# Fitting a Nanobody to a Barstar Family Protein

A surface that mixes charged and nonpolar groups poses a double problem: a binder must cover the nonpolar parts without depriving nearby charges of water or a polar partner. A nanobody faced such a surface on a barstar family protein from *Variovorax paradoxus*. All structures and binding outcomes described here were computed by a predictive model, not measured.

Target sequence: MQANKMNMSEGVLIARKDDIQEVCEEKAKRGWKVFDMPSGISNKLEFFDAVRAVLPLDPPLHTDGENWDALNDSLWAGLHSLRIPGSIIVWRESDSLKNDFSSDFENALGVFNSIANTISDPKYGGGFSSHLIVFLVEN

Starting nanobody: QVQLVESGGGLVQPGGSLRLSCAASRSDAIMLFAGWYRQAPGKERESVASHFSGGSTNYADSVKGRFTISRDNAKNTVYLQMNSLKPEDTAVYYCTTFYDDDDEFSWGQGTQVTVSS

Backbone model:
């Protein structure tokens, strides 16, 4: 198990719609990019369709497989290759993916947290640092 | 880049109150987000309270109604008022912020809160 140091950044945040407008506007002035996920994603297939359509994936993911590890690697590389200070993913109605009988929501958050924790460390990015904030928008 | 200094922790009996302060070293930018997190021994760090520049606040369910986050822009300070403290609130409390002109969250060193008879 890799040594865990205290995580100094939490990239996945719960927010309300009005909270994120100023953040997105101010970060866009600094060269950050905002990605809006569709609302109401309710299953794994819809989640992967959304990430293929909205998020920068490198390499692209095939439509005949939904692999969380492949998504983690693809999204990390896609975001890093943008060569920008950071990215914001806005995910409204994220609770629609929650399910008592599957881990899909937890797996999706795991991907986002893993990327947020590693993409900012220039050791992992060949000396370039970027950032990821994911807003889980509640009403 | 910004330095955050937490203070106000200590030992208190159950039912007591404490007010944590987080003094930020800069006042020339917009503090878009401020938050309090806590970490108890053997547990993962968890969000306690957050404050967005527009005034909106969010709280963990375990502290709703007991804790209040606020900020004083003139003093460049973020507060956590903790009332009706329980032994389960025992933890190191950390302040975090990020600003409009900064790409990173900044974190303080933490302040210990111990709730014990």
């Amino acid at each position: 198990m890799q040594a865990n140091k205290m995580n100094m950044s939490e990239g996945v945040l719960i927010a309300r719609k009005d909270d994120i407008q100023e953040v997105c506007e101010e970060k866009a002035k600094r060269g950050w990019k905002v990605f809006d996920m569709p609302s109401g994603i309710s299953n794994k297939l819809e989640f992967f369709d959304a990430v293929r359509a909205v998020l920068p994936l490198d390499p692209p993911l095939h439509t005949d497989g939904e692999n969380w590890d492949a998504l983690n690697d693809s999204l990390w590389a896609g975001l890093h290759s943008l060569r920008i200070p950071g990215s914001i993913i806005v995910w409204r109605e994220s609770d629609s993916l929650k399910n008592d009988f599957s881990s899909d929501f937890e797996n999706a958050l795991g991907v986002f947290n893993s990327i947020a924790n590693t993409i900012s460390d220039p050791k992992y990015g060949g000396g370039f640092s970027s950032h990821l904030i994911v807003f889980l928008v509640e009403n | 880049q910004v330095q955050l200094v937490e203070s106000g922790g200590g030992l208190v009996q159950p039912g007591g109150s404490l007010r944590l302060s987080c003094a930020a070293s800069r006042s020339d930018a917009i503090m878009l987000f401020a938050g309090w997190y806590r970490q108890a021994p053997g547990k993962e760090r968890e969000s306690v309270a957050s404050h967005f520049s527009g005034g909106s606040t969010n709280y963990a369910d375990s502290v709703k109604g007991r804790f209040t986050i606020s900020r004083d822009n003139a003093k460049n300070t973020v507060y956590l008022q903790m009332n009706s403290l329980k032994p389960e609130d025992t933890a190191v409390y950390y302040c975090t912020t990020f600003y409009d002109d900064d790409d990173e969250f900044s974190w303080g060193q933490g302040t210990q809160v111990t709730v014990s008879s």

Residues are numbered sequentially along each chain, not by an antibody convention. The site comprised a target helix bearing D19, E22, V23, E26, K27 and R30, and strands bearing L13, H131, I133 and F135. The starting nanobody, which served as the first working design, met it with its three CDR loops and part of its framework.

## 1. G54L

The complex bearing G54L was predicted to be about as tight as that of the working design. Glycine in CDR2 had only grazed target E22, whereas leucine lay against both D18 and E22. Framework contacts with target M6 and E10 disappeared, possibly offsetting the gain. The mutation was not kept.

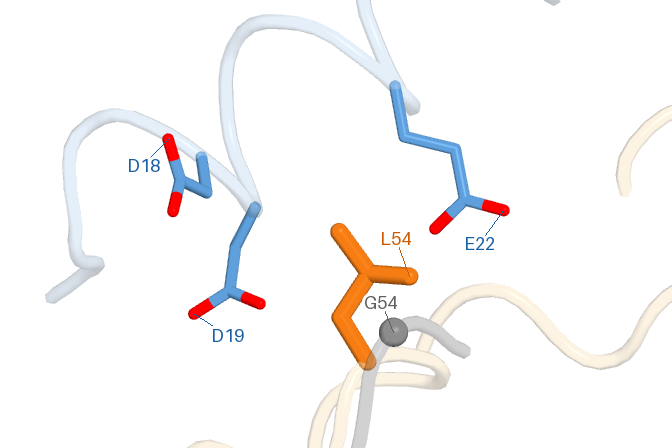
G54L is shown near target D18, D19 and E22, with the old residue gray, the new one orange and target residues blue. Only one of the repeated predictions is pictured each time, with dashes for its possible hydrogen bonds; a bond that most other predictions lack is treated as absent in the text.

## 2. S53P+D102E

The predicted verdict on S53P+D102E was essentially unaffected binding, and neither mutation was kept. In CDR2, proline replaced a hydrogen bond to target E22 with packing, suggesting that the bond was dispensable. In CDR3, E102 preserved both the negative charge and the backbone hydrogen bond to target K27.

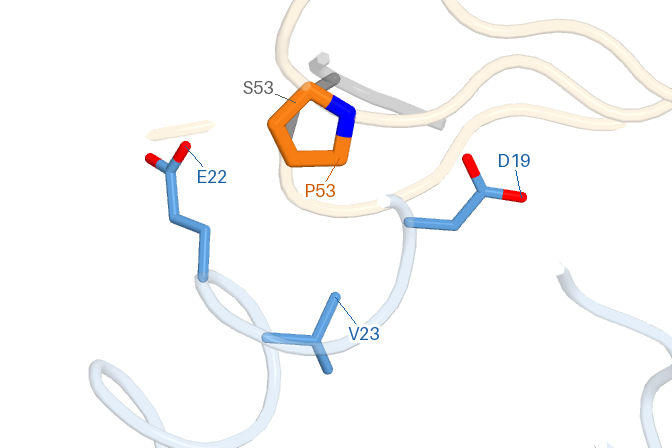
S53P is shown beside target D19, E22 and V23.

## 3. F33E

F33E probably impaired binding severely, according to the model, and was rejected. The CDR1 phenylalanine had rested on target L13, and the mutant could not be placed reliably. A carboxylate is costly to remove from water, and leucine offers no polar partner in return, which may explain the loss.

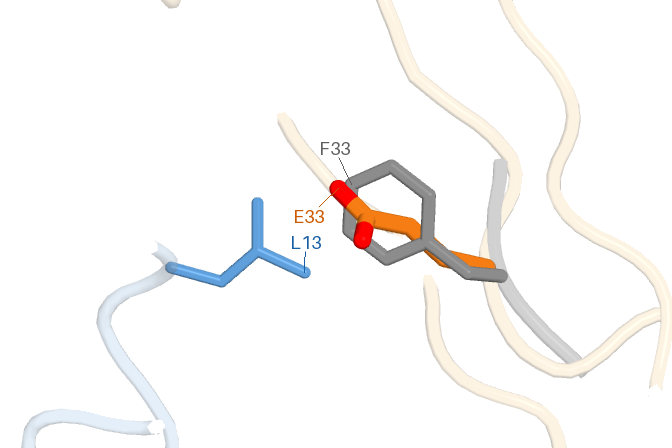
F33E is overlaid on the earlier pose beside target L13.

## 4. F33M+D101N

Introduced into the working design, F33M+D101N produced no appreciable change in predicted binding and was not retained. Methionine kept the contact with target L13 and also reached V23 and F135, suggesting that a flexible nonpolar chain could stand in for the ring. In CDR3, N101 lay against target R30, while the backbone hydrogen bond to that arginine passed to binder D100.

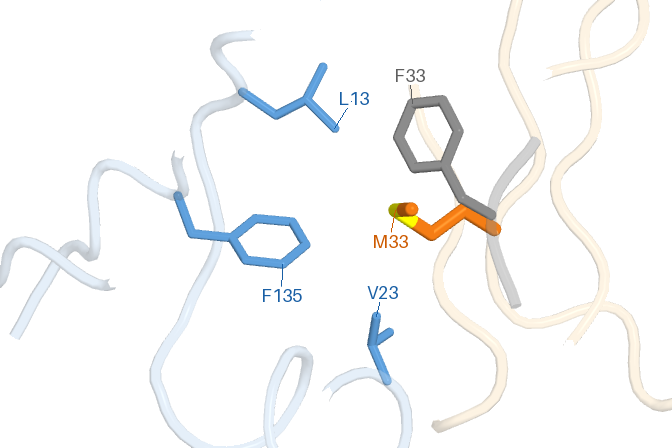
F33M is shown with target L13, V23 and F135.

## 5. S56Y+F105K

According to the prediction, S56Y+F105K bound far worse than the working design, and it was discarded. S56 in CDR2 had hydrogen-bonded to target D19, and F105 in CDR3 had covered target I133. The mutant had no dependable pose. Either added bulk at 56 or a charge facing isoleucine could have been responsible.

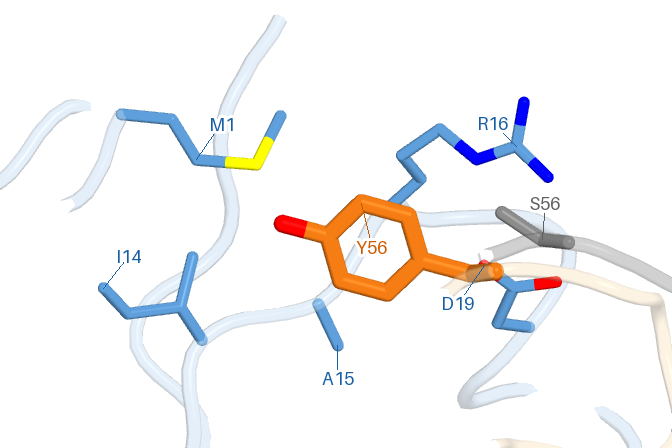
S56Y is shown near target I14, A15, R16 and D19.

## 6. D103H

Judged against the working design, D103H conferred greatly diminished predicted binding and was dropped. The CDR3 aspartate had hydrogen-bonded to target W32 and made a backbone hydrogen bond with H131. Histidine touched target P85 and H131 but formed neither bond, so packing was apparently a poor substitute.

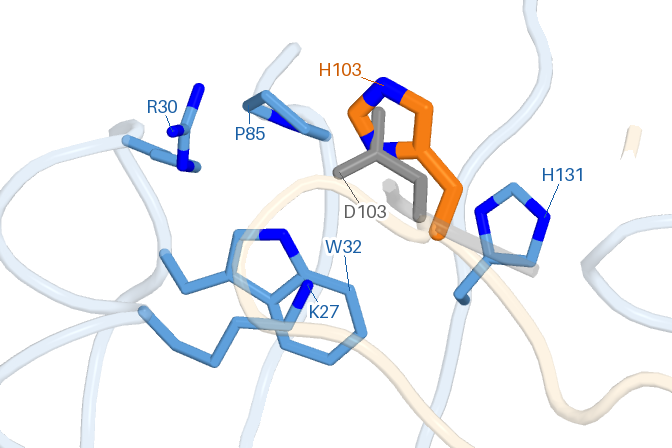
D103H is shown with target K27, W32, P85 and H131.

## 7. D103S

The modelled complex bearing D103S was likely looser than that of the working design, so aspartate stayed. Serine preserved the backbone hydrogen bond with target H131 but lost the packing there and the bond to W32. The surviving bond may explain why serine cost less than histidine.

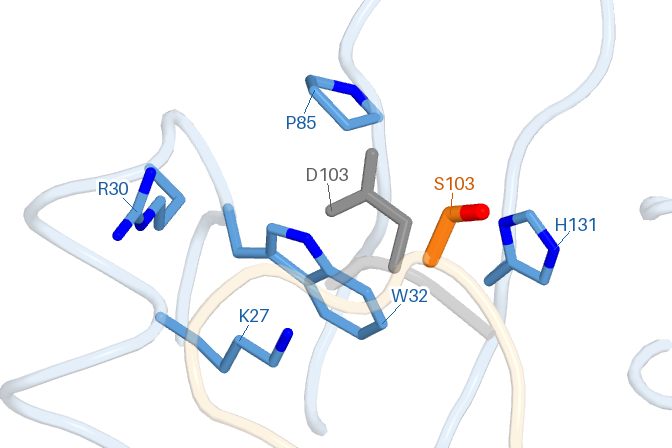
D103S is shown with target K27, W32, P85 and H131.

## 8. F98V+D102P

The computed result for F98V+D102P was much poorer binding, and the pair was rejected. In CDR3, F98 had lain against target K27 and I133, while D102 made a backbone hydrogen bond with that lysine. No credible arrangement emerged for the mutant. Valine may have left a gap, or proline may have distorted the loop.

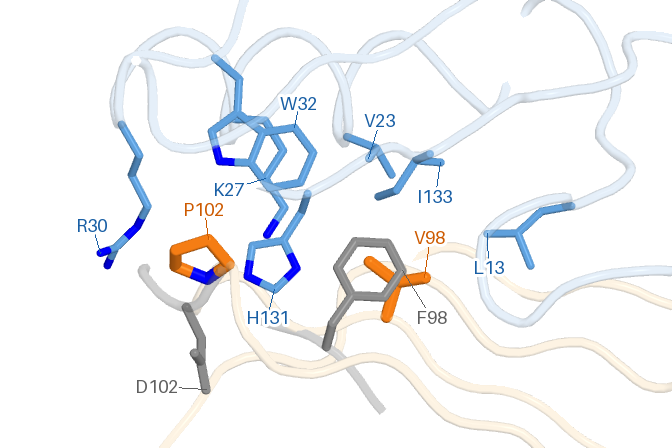
F98V+D102P is shown near target V23, K27, R30 and I133.

## 9. S53R

S53R was expected to impair binding greatly and was not kept. Arginine exchanged serine's hydrogen bond to target E22 for packing and a salt bridge with the same residue. These seemingly favorable contacts did not explain the loss.

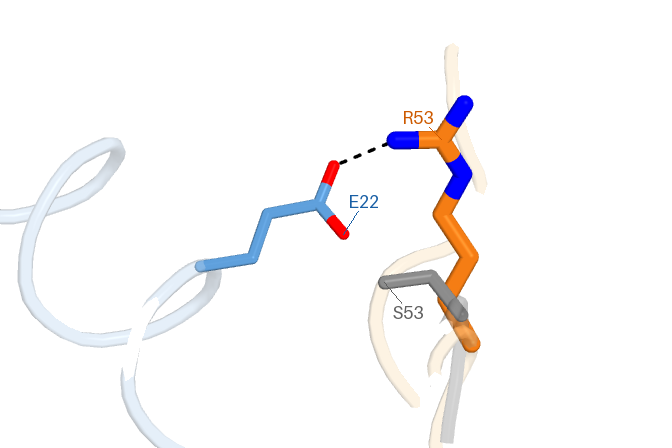
S53R is shown beside target E22.

## 10. L32P

Placed in the working design, L32P produced a large loss in predicted binding and was discarded. The CDR1 leucine had fitted against E22, V23 and E26 of the target helix, and the mutant's placement was uncertain. Proline has less reach and restricts the backbone, either of which could have spoiled that fit.

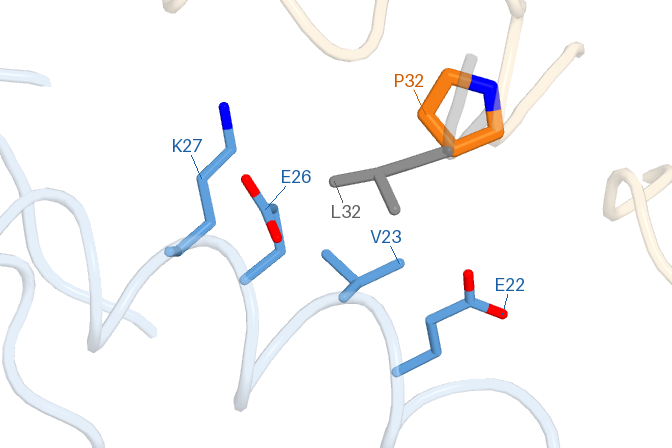
L32P is shown with target E22, V23, E26 and K27.

## 11. F98T+F105T

In the prediction, F98T+F105T bound worse than the working design, and it was set aside. Both phenylalanines had covered target I133. In a shifted pose, T98 only brushed target K27 and T105 lay against target S9. Framework Y37 gained a backbone partner at target E10 and packing on L13, but these apparently could not replace the rings.

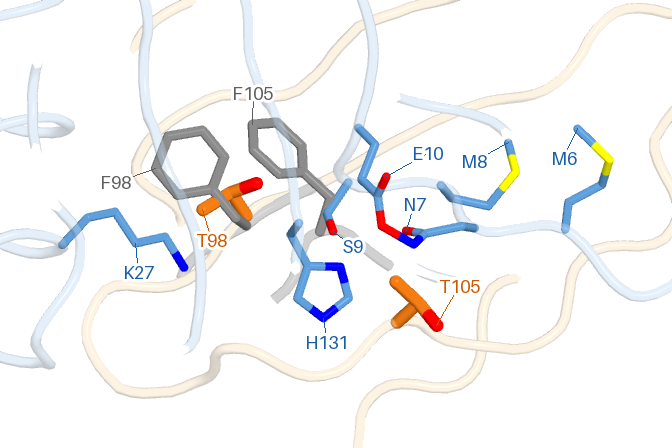
F98T+F105T is shown near target S9, E10, K27 and H131, with the old binder overlaid on the new pose.

## 12. F98Y

Relative to the working design, F98Y conferred weaker predicted binding and was rejected. Tyrosine preserved the packing on target K27 and I133 and added a hydrogen bond to K27. However, other contacts lapsed, including the backbone hydrogen bond between binder D103 and target H131. Accommodating the hydroxyl may have disturbed its neighbors.

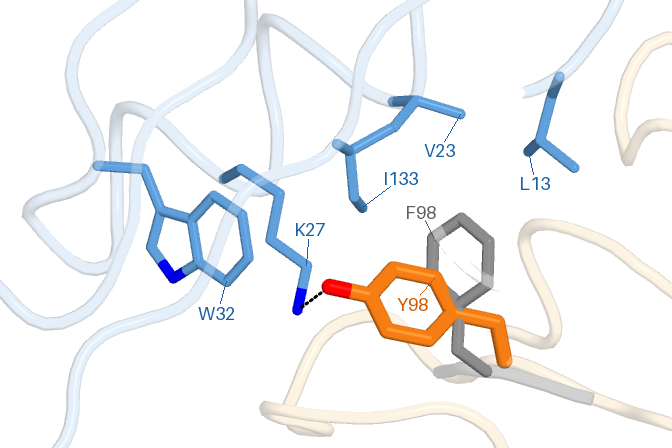
F98Y is shown with target V23, K27, W32 and I133.

## 13. N58Y

The computed complex bearing N58Y was likely about as tight as that of the working design. Asparagine in CDR2 had scarcely met the target. Tyrosine lay against target I14, A15 and E138 and hydrogen-bonded to D19 and the R16 backbone. The contacts did not reveal why this brought no gain, and N58 remained.

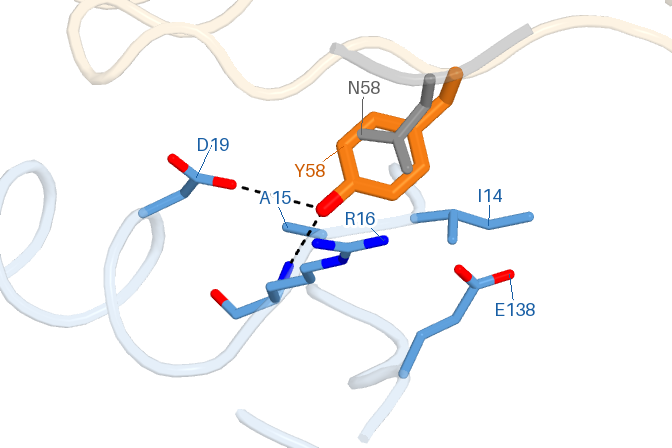
N58Y is shown with target I14, A15, R16, D19 and E138.

## 14. I30K

The predicted verdict on I30K was improved binding. Isoleucine in CDR1 had only skimmed target E22 and E26, whereas lysine formed a salt bridge with E22. A positive charge plausibly suited this acidic stretch better, although framework W107 lost contact with target E10. I30K entered the working design.

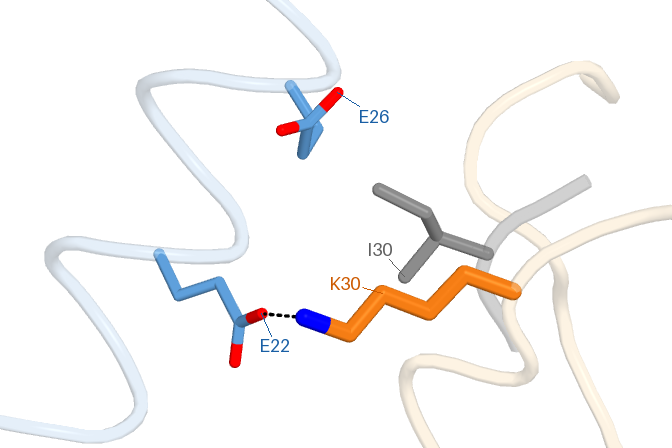
I30K is shown beside target E22 and E26.

## 15. F33V+F105L

F33V+F105L probably impaired binding severely, by the model's estimate, and was not kept. F33 had contacted target L13, and F105 both L13 and I133. Their smaller replacements hardly reached the target, and binder D103 lost its hydrogen bond to target W32. Nonpolar character without sufficient reach seemed inadequate, though neither mutation could be blamed alone.

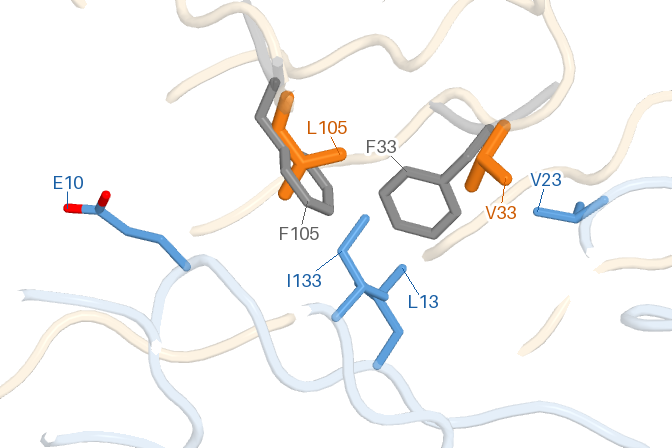
F33V+F105L is shown with target E10, L13, V23 and I133.

## 16. F52P+E104D

Added to the working design, F52P+E104D produced a gain in predicted binding. F52 in CDR2 had contacted target A15, D19, V23 and F135, whereas proline sat against D18 and D19. In CDR3, the shorter D104 hydrogen-bonded to target H131, which glutamate had merely touched.

The pose also shifted. Binder F33 moved from target L13 to D19, and framework Y37 bonded to the backbone of target I14. Binder K30 lost its salt bridge, and S56 its bond to target D19. The gain may have reflected this overall reseating and could not be assigned to either mutation. Both joined I30K in the working design.

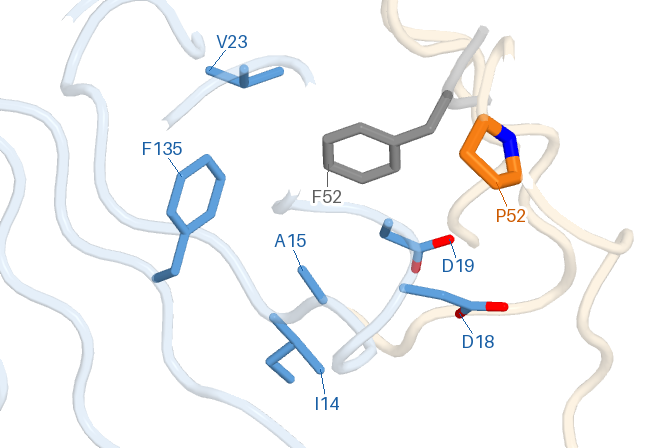
F52P is shown with target A15, D18, D19, V23 and F135.

## 17. D103E+F105Y

According to the prediction, D103E+F105Y bound far worse than the working design, and it was rejected. D103 had by now formed a salt bridge with target K27 while touching W32 and H131, but the longer glutamate made only a backbone hydrogen bond with K27. Y105 kept target I133 but left L13 and F135, bonding instead to the backbone of E10, G11 and V12. Either change could have outweighed the return of binder K30's salt bridge.

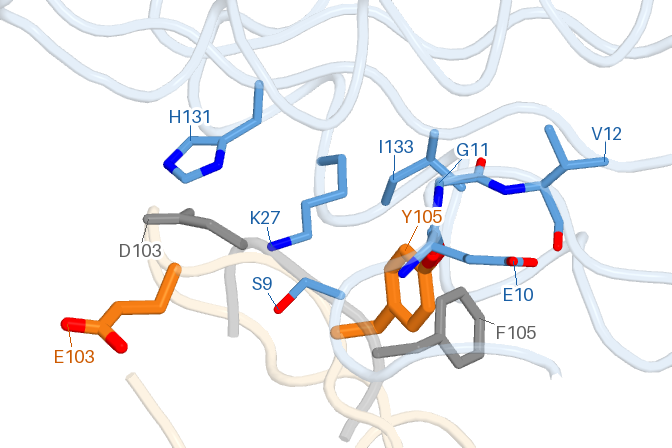
D103E+F105Y is shown near target E10, G11, V12, K27, H131 and I133.

## 18. L32D

Judged against the working design, L32D conferred sharply diminished predicted binding and was discarded. Leucine had still rested on target E22, V23 and E26, and the mutant yielded no trustworthy pose. Like proline, aspartate presumably forfeited that packing, and it may also have been repelled by the glutamates.

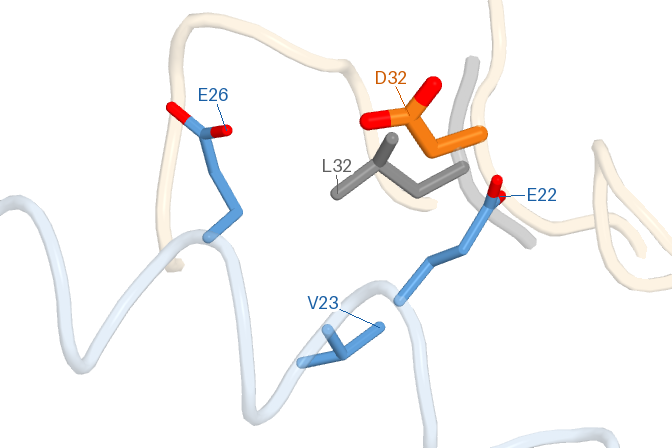
L32D is overlaid on the earlier pose beside target E22, V23 and E26.

## What the target wants from a binder

The best design was I30K+F52P+E104D, which had a confidently modelled interface and was predicted to bind far better than the starting nanobody.

Final sequence: QVQLVESGGGLVQPGGSLRLSCAASRSDAKMLFAGWYRQAPGKERESVASHPSGGSTNYADSVKGRFTISRDNAKNTVYLQMNSLKPEDTAVYYCTTFYDDDDDFSWGQGTQVTVSS

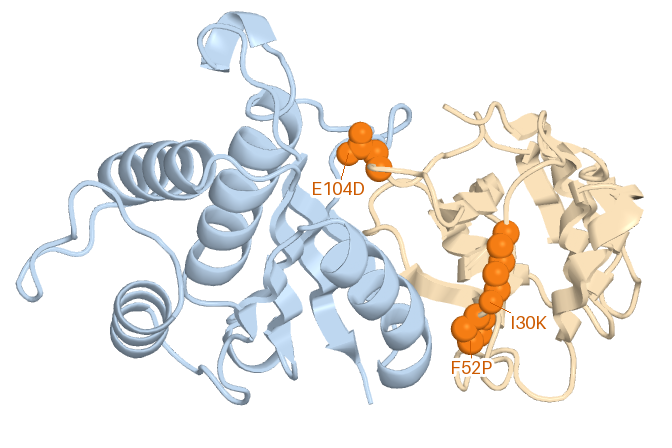
The whole final complex is shown with the target pale blue, the binder pale orange and the side chains of I30K+F52P+E104D as orange spheres.

The predictions favored substantial nonpolar side chains at the heart of the interface: binder L32 against the target helix, F98 on target V23, K27 and I133, and F105 on target L13, I133 and F135. In the original pose, binder position 33 accepted phenylalanine or methionine, the latter tested alongside D101N.

Around this core, they favored aspartate at binder position 103, near target K27, W32 and H131, and the pairing of P52 with D104. Lysine at binder position 30 helped when introduced beside the acidic helix, although its salt bridge was absent from the final pose.

They disfavored acids at binder positions 32 and 33, proline at 32, arginine at 53, tyrosine at 98, and the combinations that shrank or charged the aromatic positions 98 and 105. An added hydrogen bond or salt bridge was not enough to ensure better predicted binding.